Client: What stands out at this site?

Consultant: A histidine on one of the target's strands, which several residues of the starting nanobody surround. The target is a periplasmic protein from Burkholderiaceae, possibly just one domain of it. Every structure and binding outcome here is a computed prediction, not a measurement.

Client: Here is the target: MIITFASQPPVYQGDVPSLTFAAFADGEHIACTISAEALEDHFGAASWREEDLQQAFESHRSSIEGAAEHVLSRVGGTSTSVMLRSGFFRFREARAQTSSSRA

And the starting nanobody: QVQLVESGGGLVQAGGSLRLSCVVSGSIDYPYTMGWYRQAPGKQRELVAAIDTYGGTQYVDSVKGRFTISKDNAKKTVYLQMNSLKPEDTADYFCNLLLITPTGRKVWGQGTQVTVSS

The predicted pose of the binder on its target:
């Protein structure tokens, strides 16, 4: 599966505090959303204000897009949207620690 | 209340060119991406080309170098320039708009037929 991401800045949703960005996967448009809580807990957002969420996203864009790519690869091309919440990143970090655990 | 109206389809000989247009009517003051999809008989609809609000473009491999997506913000119009057309490009072509929201809502046009003859 080939997945690419739109070059434009992510879009802030104040009422669902989050950032949304577009992906292109196997001939389809997909909306990917990362919550404000995830940006604060895992990507260093200073607050939930738009400018701080945007800064956290841009500072960690490749990591966030990599997480979205991972999810899209598992669900295939049938989803129209993907949500990345803080619990997803805690779970992913736990799995990474288990995979690279000490001998 | 956003509507998309496609035009420019038709019958063309292989090697020829067509320019599709998609006029966006209604008000959108919200970020979105635009795309052209196509659906050949018996196949699933597929995204062919996309353009974002900052002008970034994406293409599927089968049309790279032959198709160009562009936009005219003053006319609220998105174009698909199709050059070096092949019989396998024959399909219904649909303009599409993806709102950049958590639900990923899409708006579809009604389509315009492109037929490429040998």
């Amino acid at each position: 599966m080939i997945i690419t991401f739109a070059s434009q800045p992510p879009v802030y949703q104040g009422d669902v505090p989050s950032l949304t960005f577009a992906a292109f996967a196997d001939g389809e448009h997909i909306a990917c959303t990362i919550s404000a809580e995830a940006l604060e807990d895992h990507f260093g957002a200073a607050s939930w204000r738009e400018e701080d969420l945007q800064q956290a996203f841009e500072s960690h864009r490749s990591s966030i897009e990599g997480a979205a790519e991972h999810v899209l690869s598992r669900v295939g091309g049938t989803s129209t949207s993907v949500m990345l919440r803080s619990g997803f990143f805690r779970f992913r970090e736990a799995r990474a620690q288990t995979s690279s655990s000490r001998a | 209340q956003v509507q998309l109206v496609e035009s420019g389809g038709g019958l063309v000989q292989a090697g020829g060119s067509l320019r599709l247009s998609c006029v966006v009517s209604g008000s959108i003051d919200y970020p979105y991406t635009m795309g052209w999809y196509r659906q050949a008989p018996g196949k699933q609809r597929e995204l062919v080309a996309a353009i974002d609000t900052y002008g970034g473009t994406q293409y599927v491999d089968s049309v790279k170098g032959r198709f160009t997506i562009s936009k005219d913000n003053a006319k609220k119009t998105v174009y698909l320039q199709m050059n070096s057309l092949k019989p396998e490009d024959t399909a219904d072509y649909f303009c599409n708009l993806l709102l950049i929201t958590p639900t990923g809502r899409k708006v579809w046009g009604q389509g315009t037929q492109v037929t490429v003859s040998s």

How do they meet?

Consultant: Numbering each chain sequentially, that histidine is H29. The binder reaches it with T33 in CDR1, A50 in CDR2, L98 and K106 in CDR3, and framework residues Y37 and L47. CDR2 also meets the target's S7–P9 loop. Each round makes substitutions in the template, the best binder so far.

Client: First, Y to R at position 30, T to V at 33 and K to Q at 106?

Consultant: Predicted affinity hardly moves, so the template stays. The binder loses hydrogen bonds to target Q13 and H29, plus the salt bridge to target E28. New packing, including V33 on target F24, may compensate.

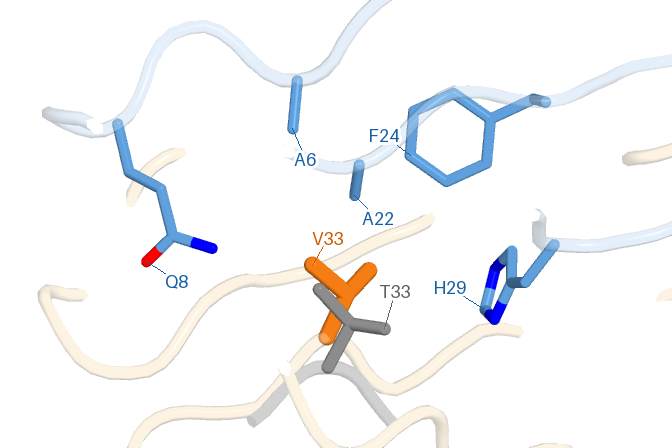
T to V at position 33 near target F24 and H29, with the old side chain gray, the new one orange and target residues blue. These views use one predicted model apiece and draw its polar contacts as dashes; the text follows the consensus of the predictions, so the two can differ.

Client: What about Y to W at position 30, L to A at 98 and I to Y at 100?

Consultant: A large predicted loss, with no reliable pose to inspect. In the template, L98 rests on target H29 and I100 on target V11, T20 and F21. Shrinking one while enlarging the other may spoil the fit.

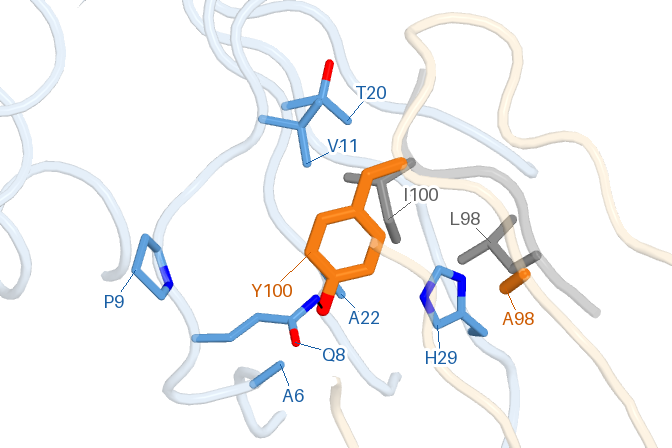
I to Y at position 100 and L to A at 98, near target V11, T20 and H29.

Client: And T to V at position 33 with T to R at 53?

Consultant: This is predicted to strengthen binding, and becomes the template. V33 trades a hydrogen bond to target H29 for packing on it and A22, plausibly suiting that partly nonpolar patch. R53 keeps only the backbone hydrogen bond to target Q8, and the binder's Y37 gains one to target E28. Neither substitution can take sole credit.

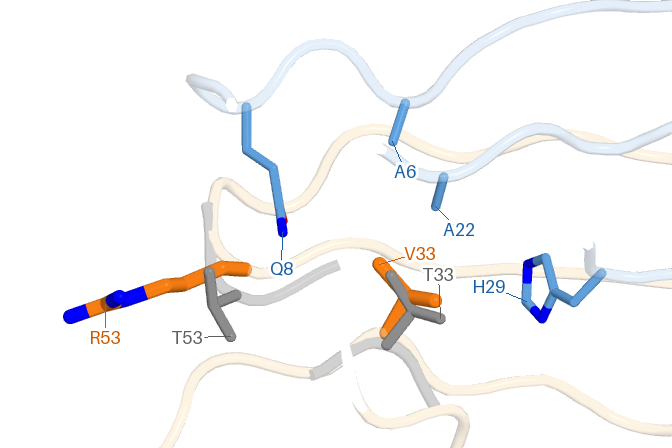
T to V at position 33 and T to R at 53, near target Q8, A22 and H29.

Client: Next, T to L at position 101 and P to Y at 102?

Consultant: Predicted affinity falls sharply. Position 101 still only grazes the target. Y102 extends proline's contact with target Q13 to V16 and T33, but the binder's Y30 loses target V11 and Q13. Perhaps the added bulk shifts the neighboring loop.

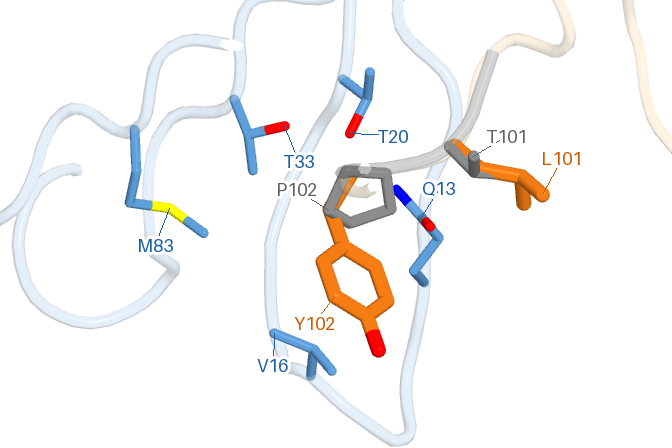
P to Y at position 102 and T to L at 101, near target Q13, V16 and T33.

Client: How about R to D at position 53 and P to L at 102?

Consultant: The prediction is essentially unchanged, and the template stands. D53 keeps the backbone bond to target Q8 despite the reversed charge, suggesting that charge matters little there. L102 adds packing on target V16 and T33 without evident net benefit.

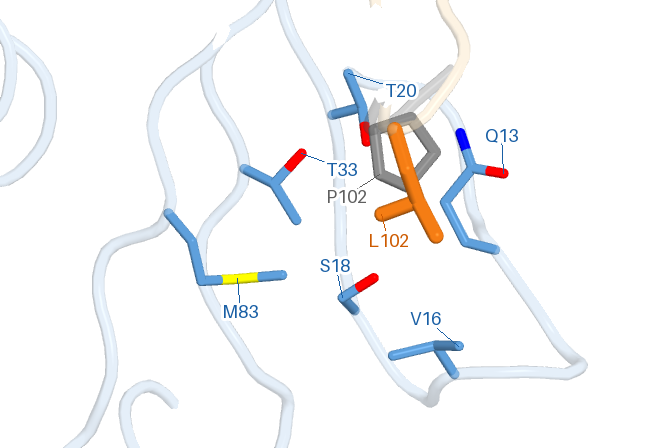
P to L at position 102, near target Q13, V16 and T33.

Client: Y to Q at position 32, L to F at 98 and T to I at 101?

Consultant: That is expected to hurt. F98 spreads beyond target H29 onto A22, I30 and A31, but the binder's V33 loses target A22, and its Y30 loses target V11 and Q13. The ring may displace useful contacts. Positions 32 and 101 scarcely engage the target, before or after.

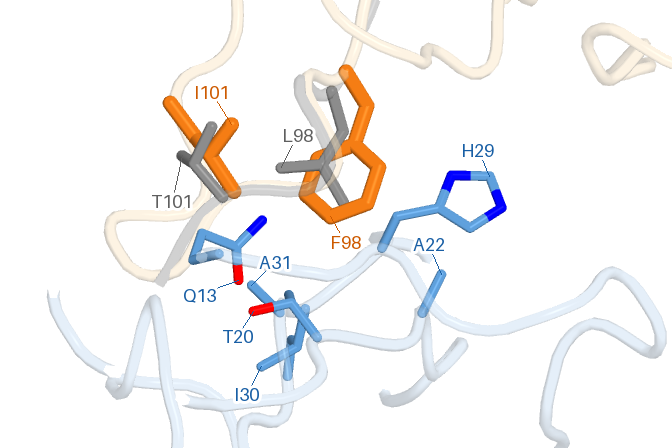
L to F at position 98 and T to I at 101, near target T20, A22, H29 and A31.

Client: Suppose we take G to I at position 35 and L to Y at 98?

Consultant: It is predicted to weaken binding greatly, and no dependable pose emerges. Both positions face target H29, where glycine's lack of a side chain may leave necessary room.

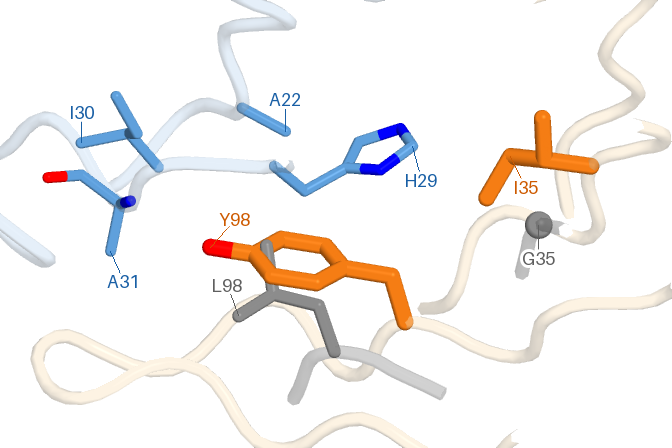
L to Y at position 98 and G to I at 35, near target A22 and H29.

Client: In CDR2, A to Y at position 50, D to V at 52 and Q to L at 58?

Consultant: A steep predicted loss, with the binder's placement uncertain. The new side chains cannot reproduce the hydrogen bonds from D52 to target S7 and Q58 to target T4. Tyrosine may also crowd target F24, where alanine fits.

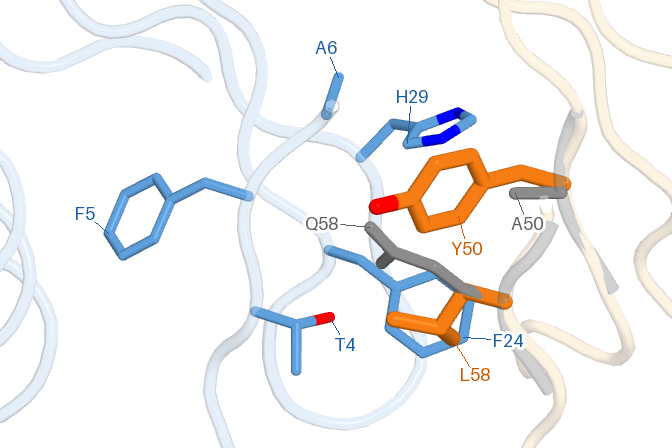
Q to L at position 58 and A to Y at 50, laid onto the earlier design's pose near target T4, F24 and H29.

Client: M to I at position 34, G to L at 35 and L to V at 98?

Consultant: Predicted affinity falls a long way. I34 makes no stable contact, V98 still touches target H29, and L35 reaches target F24. However, the binder's V33 loses target A22 and H29, and its Y37 loses the hydrogen bond to target E28. Filling glycine's space may push them away.

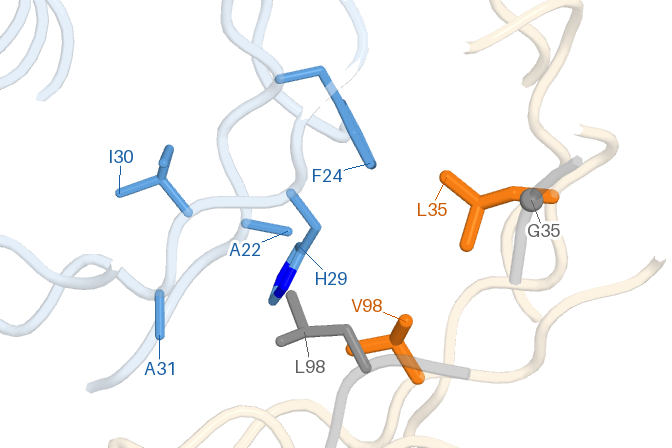
L to V at position 98 and G to L at 35, near target F24 and H29.

Client: What of I to Y at position 100 with P to L at 102?

Consultant: Expect it to hurt badly. Y100 keeps isoleucine's contacts and adds target A22, which the binder's V33 loses, while L102 moves off target Q13. Since leucine at 102 appeared in a neutral round, tyrosine is the likelier culprit.

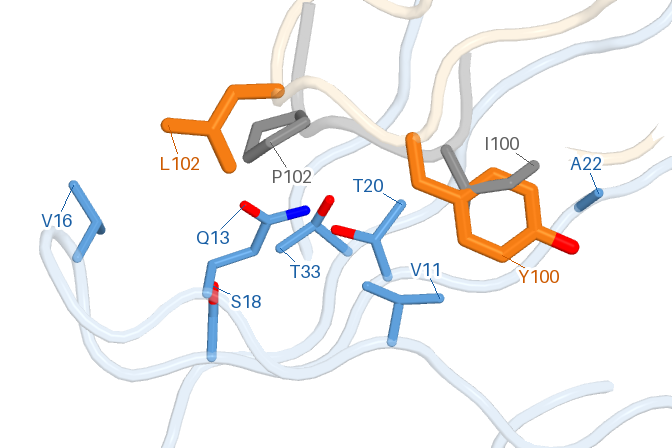
I to Y at position 100 and P to L at 102, near target V11, Q13, T20 and A22.

Client: Y to M at position 54 and L to S at 98?

Consultant: The predicted loss is large, and the pose is unresolved. Y54 packs on target Q8 and P9 in the template. Small, polar serine probably covers target H29 poorly, though the two effects cannot be separated.

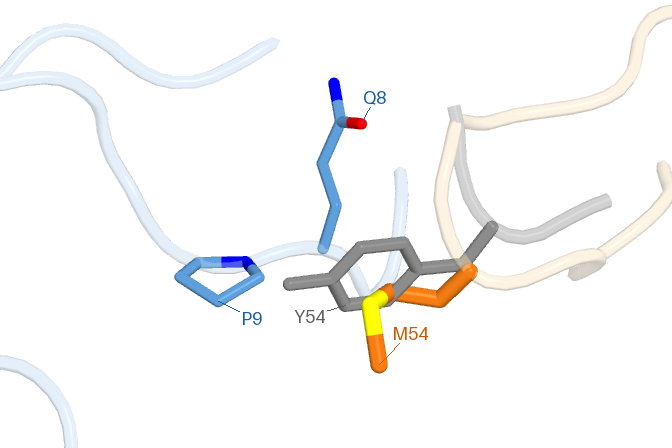
Y to M at position 54, near target Q8 and P9.

Client: G to I at position 35 with Y to F at 59?

Consultant: Predicted affinity drops steeply, without a trustworthy pose. Y59 merely brushes target F24 and loses only a hydroxyl, so crowding near target H29 by I35 seems the better explanation.

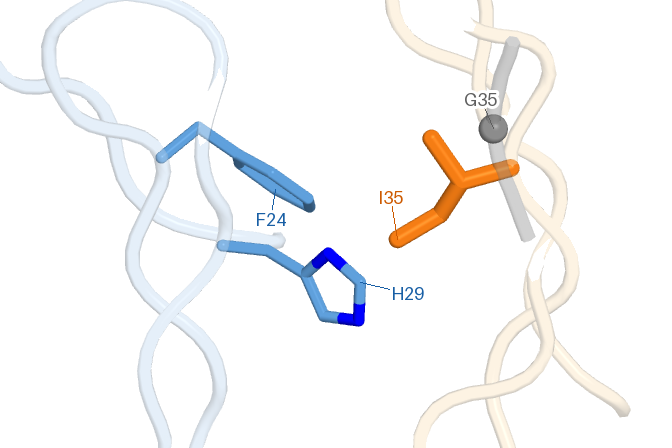
G to I at position 35, near target F24 and H29.

Client: Then D to Y at position 52, Y to L at 59 and I to W at 100?

Consultant: These are expected to hurt severely, and the complex has no convincing arrangement. They remove the aspartate that hydrogen-bonds to target S7 and put a bulky ring where isoleucine lies against target V11 and T20. Either could be responsible.

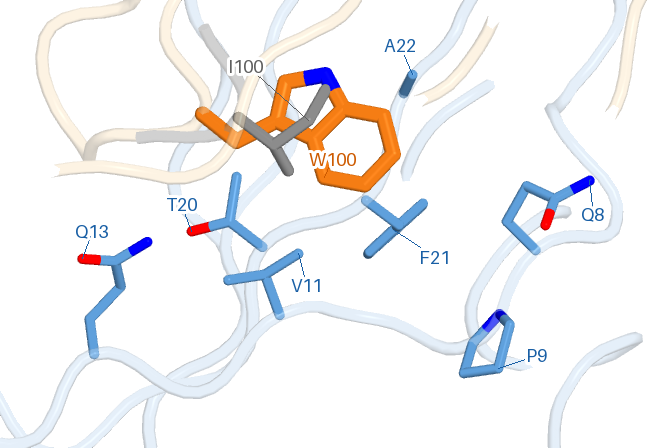
I to W at position 100, near target V11, T20 and F21.

Client: Y to S at position 32, G to N at 56 and L to H at 98?

Consultant: A major predicted loss, with no firm pose. Positions 32 and 56 have little or no target contact, though they may shape their loops. Polar histidine may be a poor replacement for leucine against target H29.

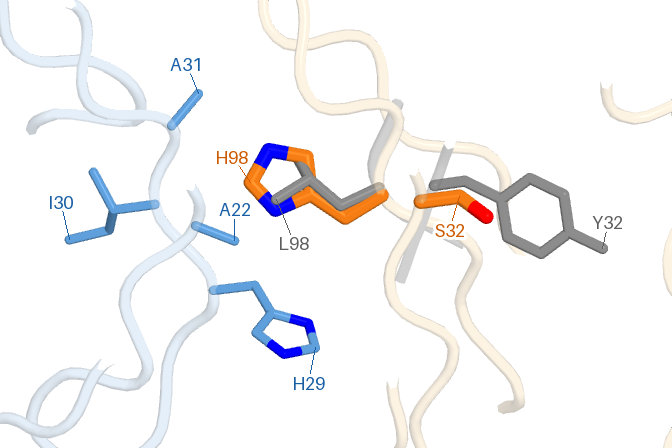
L to H at position 98 and Y to S at 32, laid onto the earlier design's pose near target A22 and H29.

Client: Y to F at position 30 and G to E at 104?

Consultant: The pair is predicted to weaken binding considerably, leaving the pose in doubt. Phenylalanine cannot hydrogen-bond to target Q13, but the neutral round with arginine lost that bond too. Glutamate may therefore be the problem, straining the CDR3 turn beside target A31 and T80.

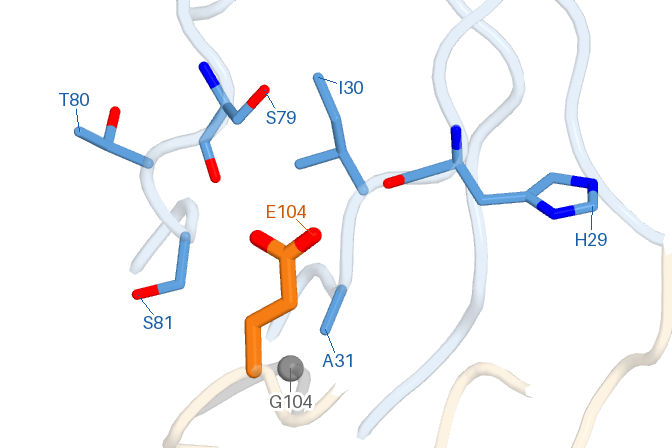
G to E at position 104, near target A31 and T80.

Client: Y to H at position 30, Y to F at 59 and T to W at 101?

Consultant: Predicted affinity plunges, and no pose is reliable. Histidine may not match tyrosine's reach to target V11 and Q13, and tryptophan adds bulk where threonine only skims the target. The cause stays unclear.

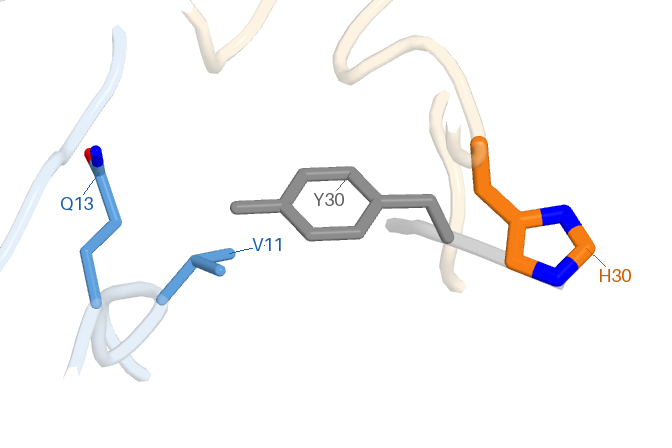
Y to H at position 30, near target V11 and Q13.

Client: D to Y at position 52 and Q to I at 58?

Consultant: A heavy predicted loss. Y52 packs on target A6, Q8 and A22 but gives up the hydrogen bonds to target S7. I58 leaves target T4 and F24, and the binder's Y37 and L47 loosen their hold on target E28. The new packing apparently cannot compensate.

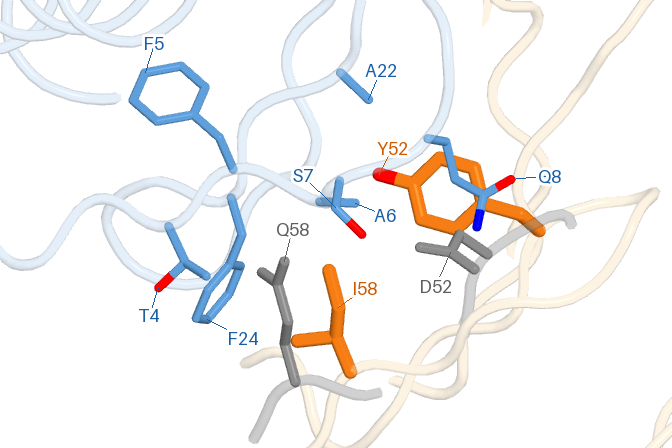
D to Y at position 52 and Q to I at 58, near target T4, A6, S7 and F24.

Client: Y to L at position 54, Q to A at 58 and Y to F at 59?

Consultant: A predicted gain, and this becomes the template. L54 keeps target Q8 but releases P9, while F59 has no lasting contact. A58 replaces the hydrogen bond to target T4 with packing and still touches F24, so that bond looks dispensable. A small side chain may fit more easily, but the contacts don't establish which substitution helps.

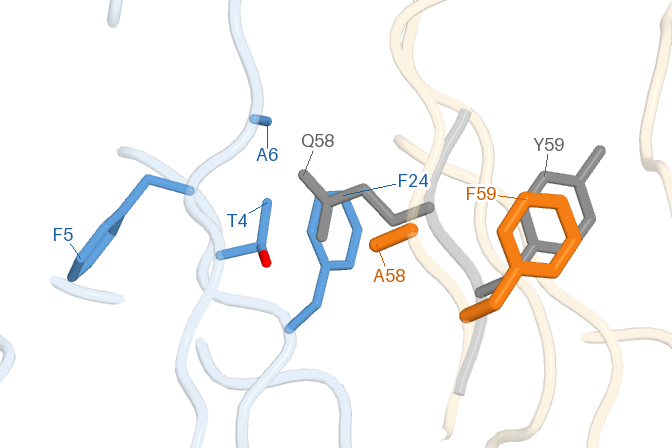
Q to A at position 58 and Y to F at 59, near target T4 and F24.

Client: Which design comes out best overall?

Consultant: That last template: QVQLVESGGGLVQAGGSLRLSCVVSGSIDYPYVMGWYRQAPGKQRELVAAIDRLGGTAFVDSVKGRFTISKDNAKKTVYLQMNSLKPEDTADYFCNLLLITPTGRKVWGQGTQVTVSS

It carries V33, R53, L54, A58 and F59. Its predicted binding is far stronger than the starting design's, and its interface is modelled with confidence.

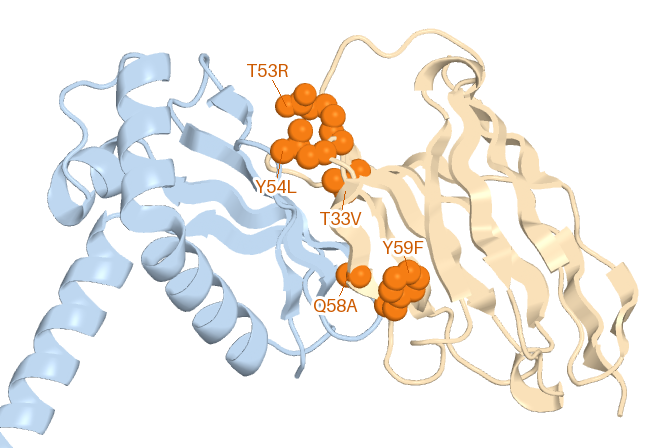
The whole final complex, with the target pale blue, the binder pale orange and side chains that differ from the start as orange spheres.

Client: So what does this target want from a binder?

Consultant: The predictions favor modest nonpolar side chains around target A22, F24 and H29: the binder's V33, A50, A58 and L98, with glycine at 35 leaving room. They favor I100 against target V11 and T20, and L54 suffices beside target Q8.

Polar contacts frame that patch. The binder's D52 hydrogen-bonds to target S7, Y30 and the I100 backbone to target Q13, and the L47 backbone to target G27. The binder's Y37 and K106 engage target E28 and H29. Position 53 appears to tolerate either charge.

Avoid side chains at 35, aromatics at 100, and replacing L98 or D52. Every such variant brings a predicted loss, though always alongside other substitutions. Above all, be wary of extra bulk that gains local contacts while displacing those of its neighbors.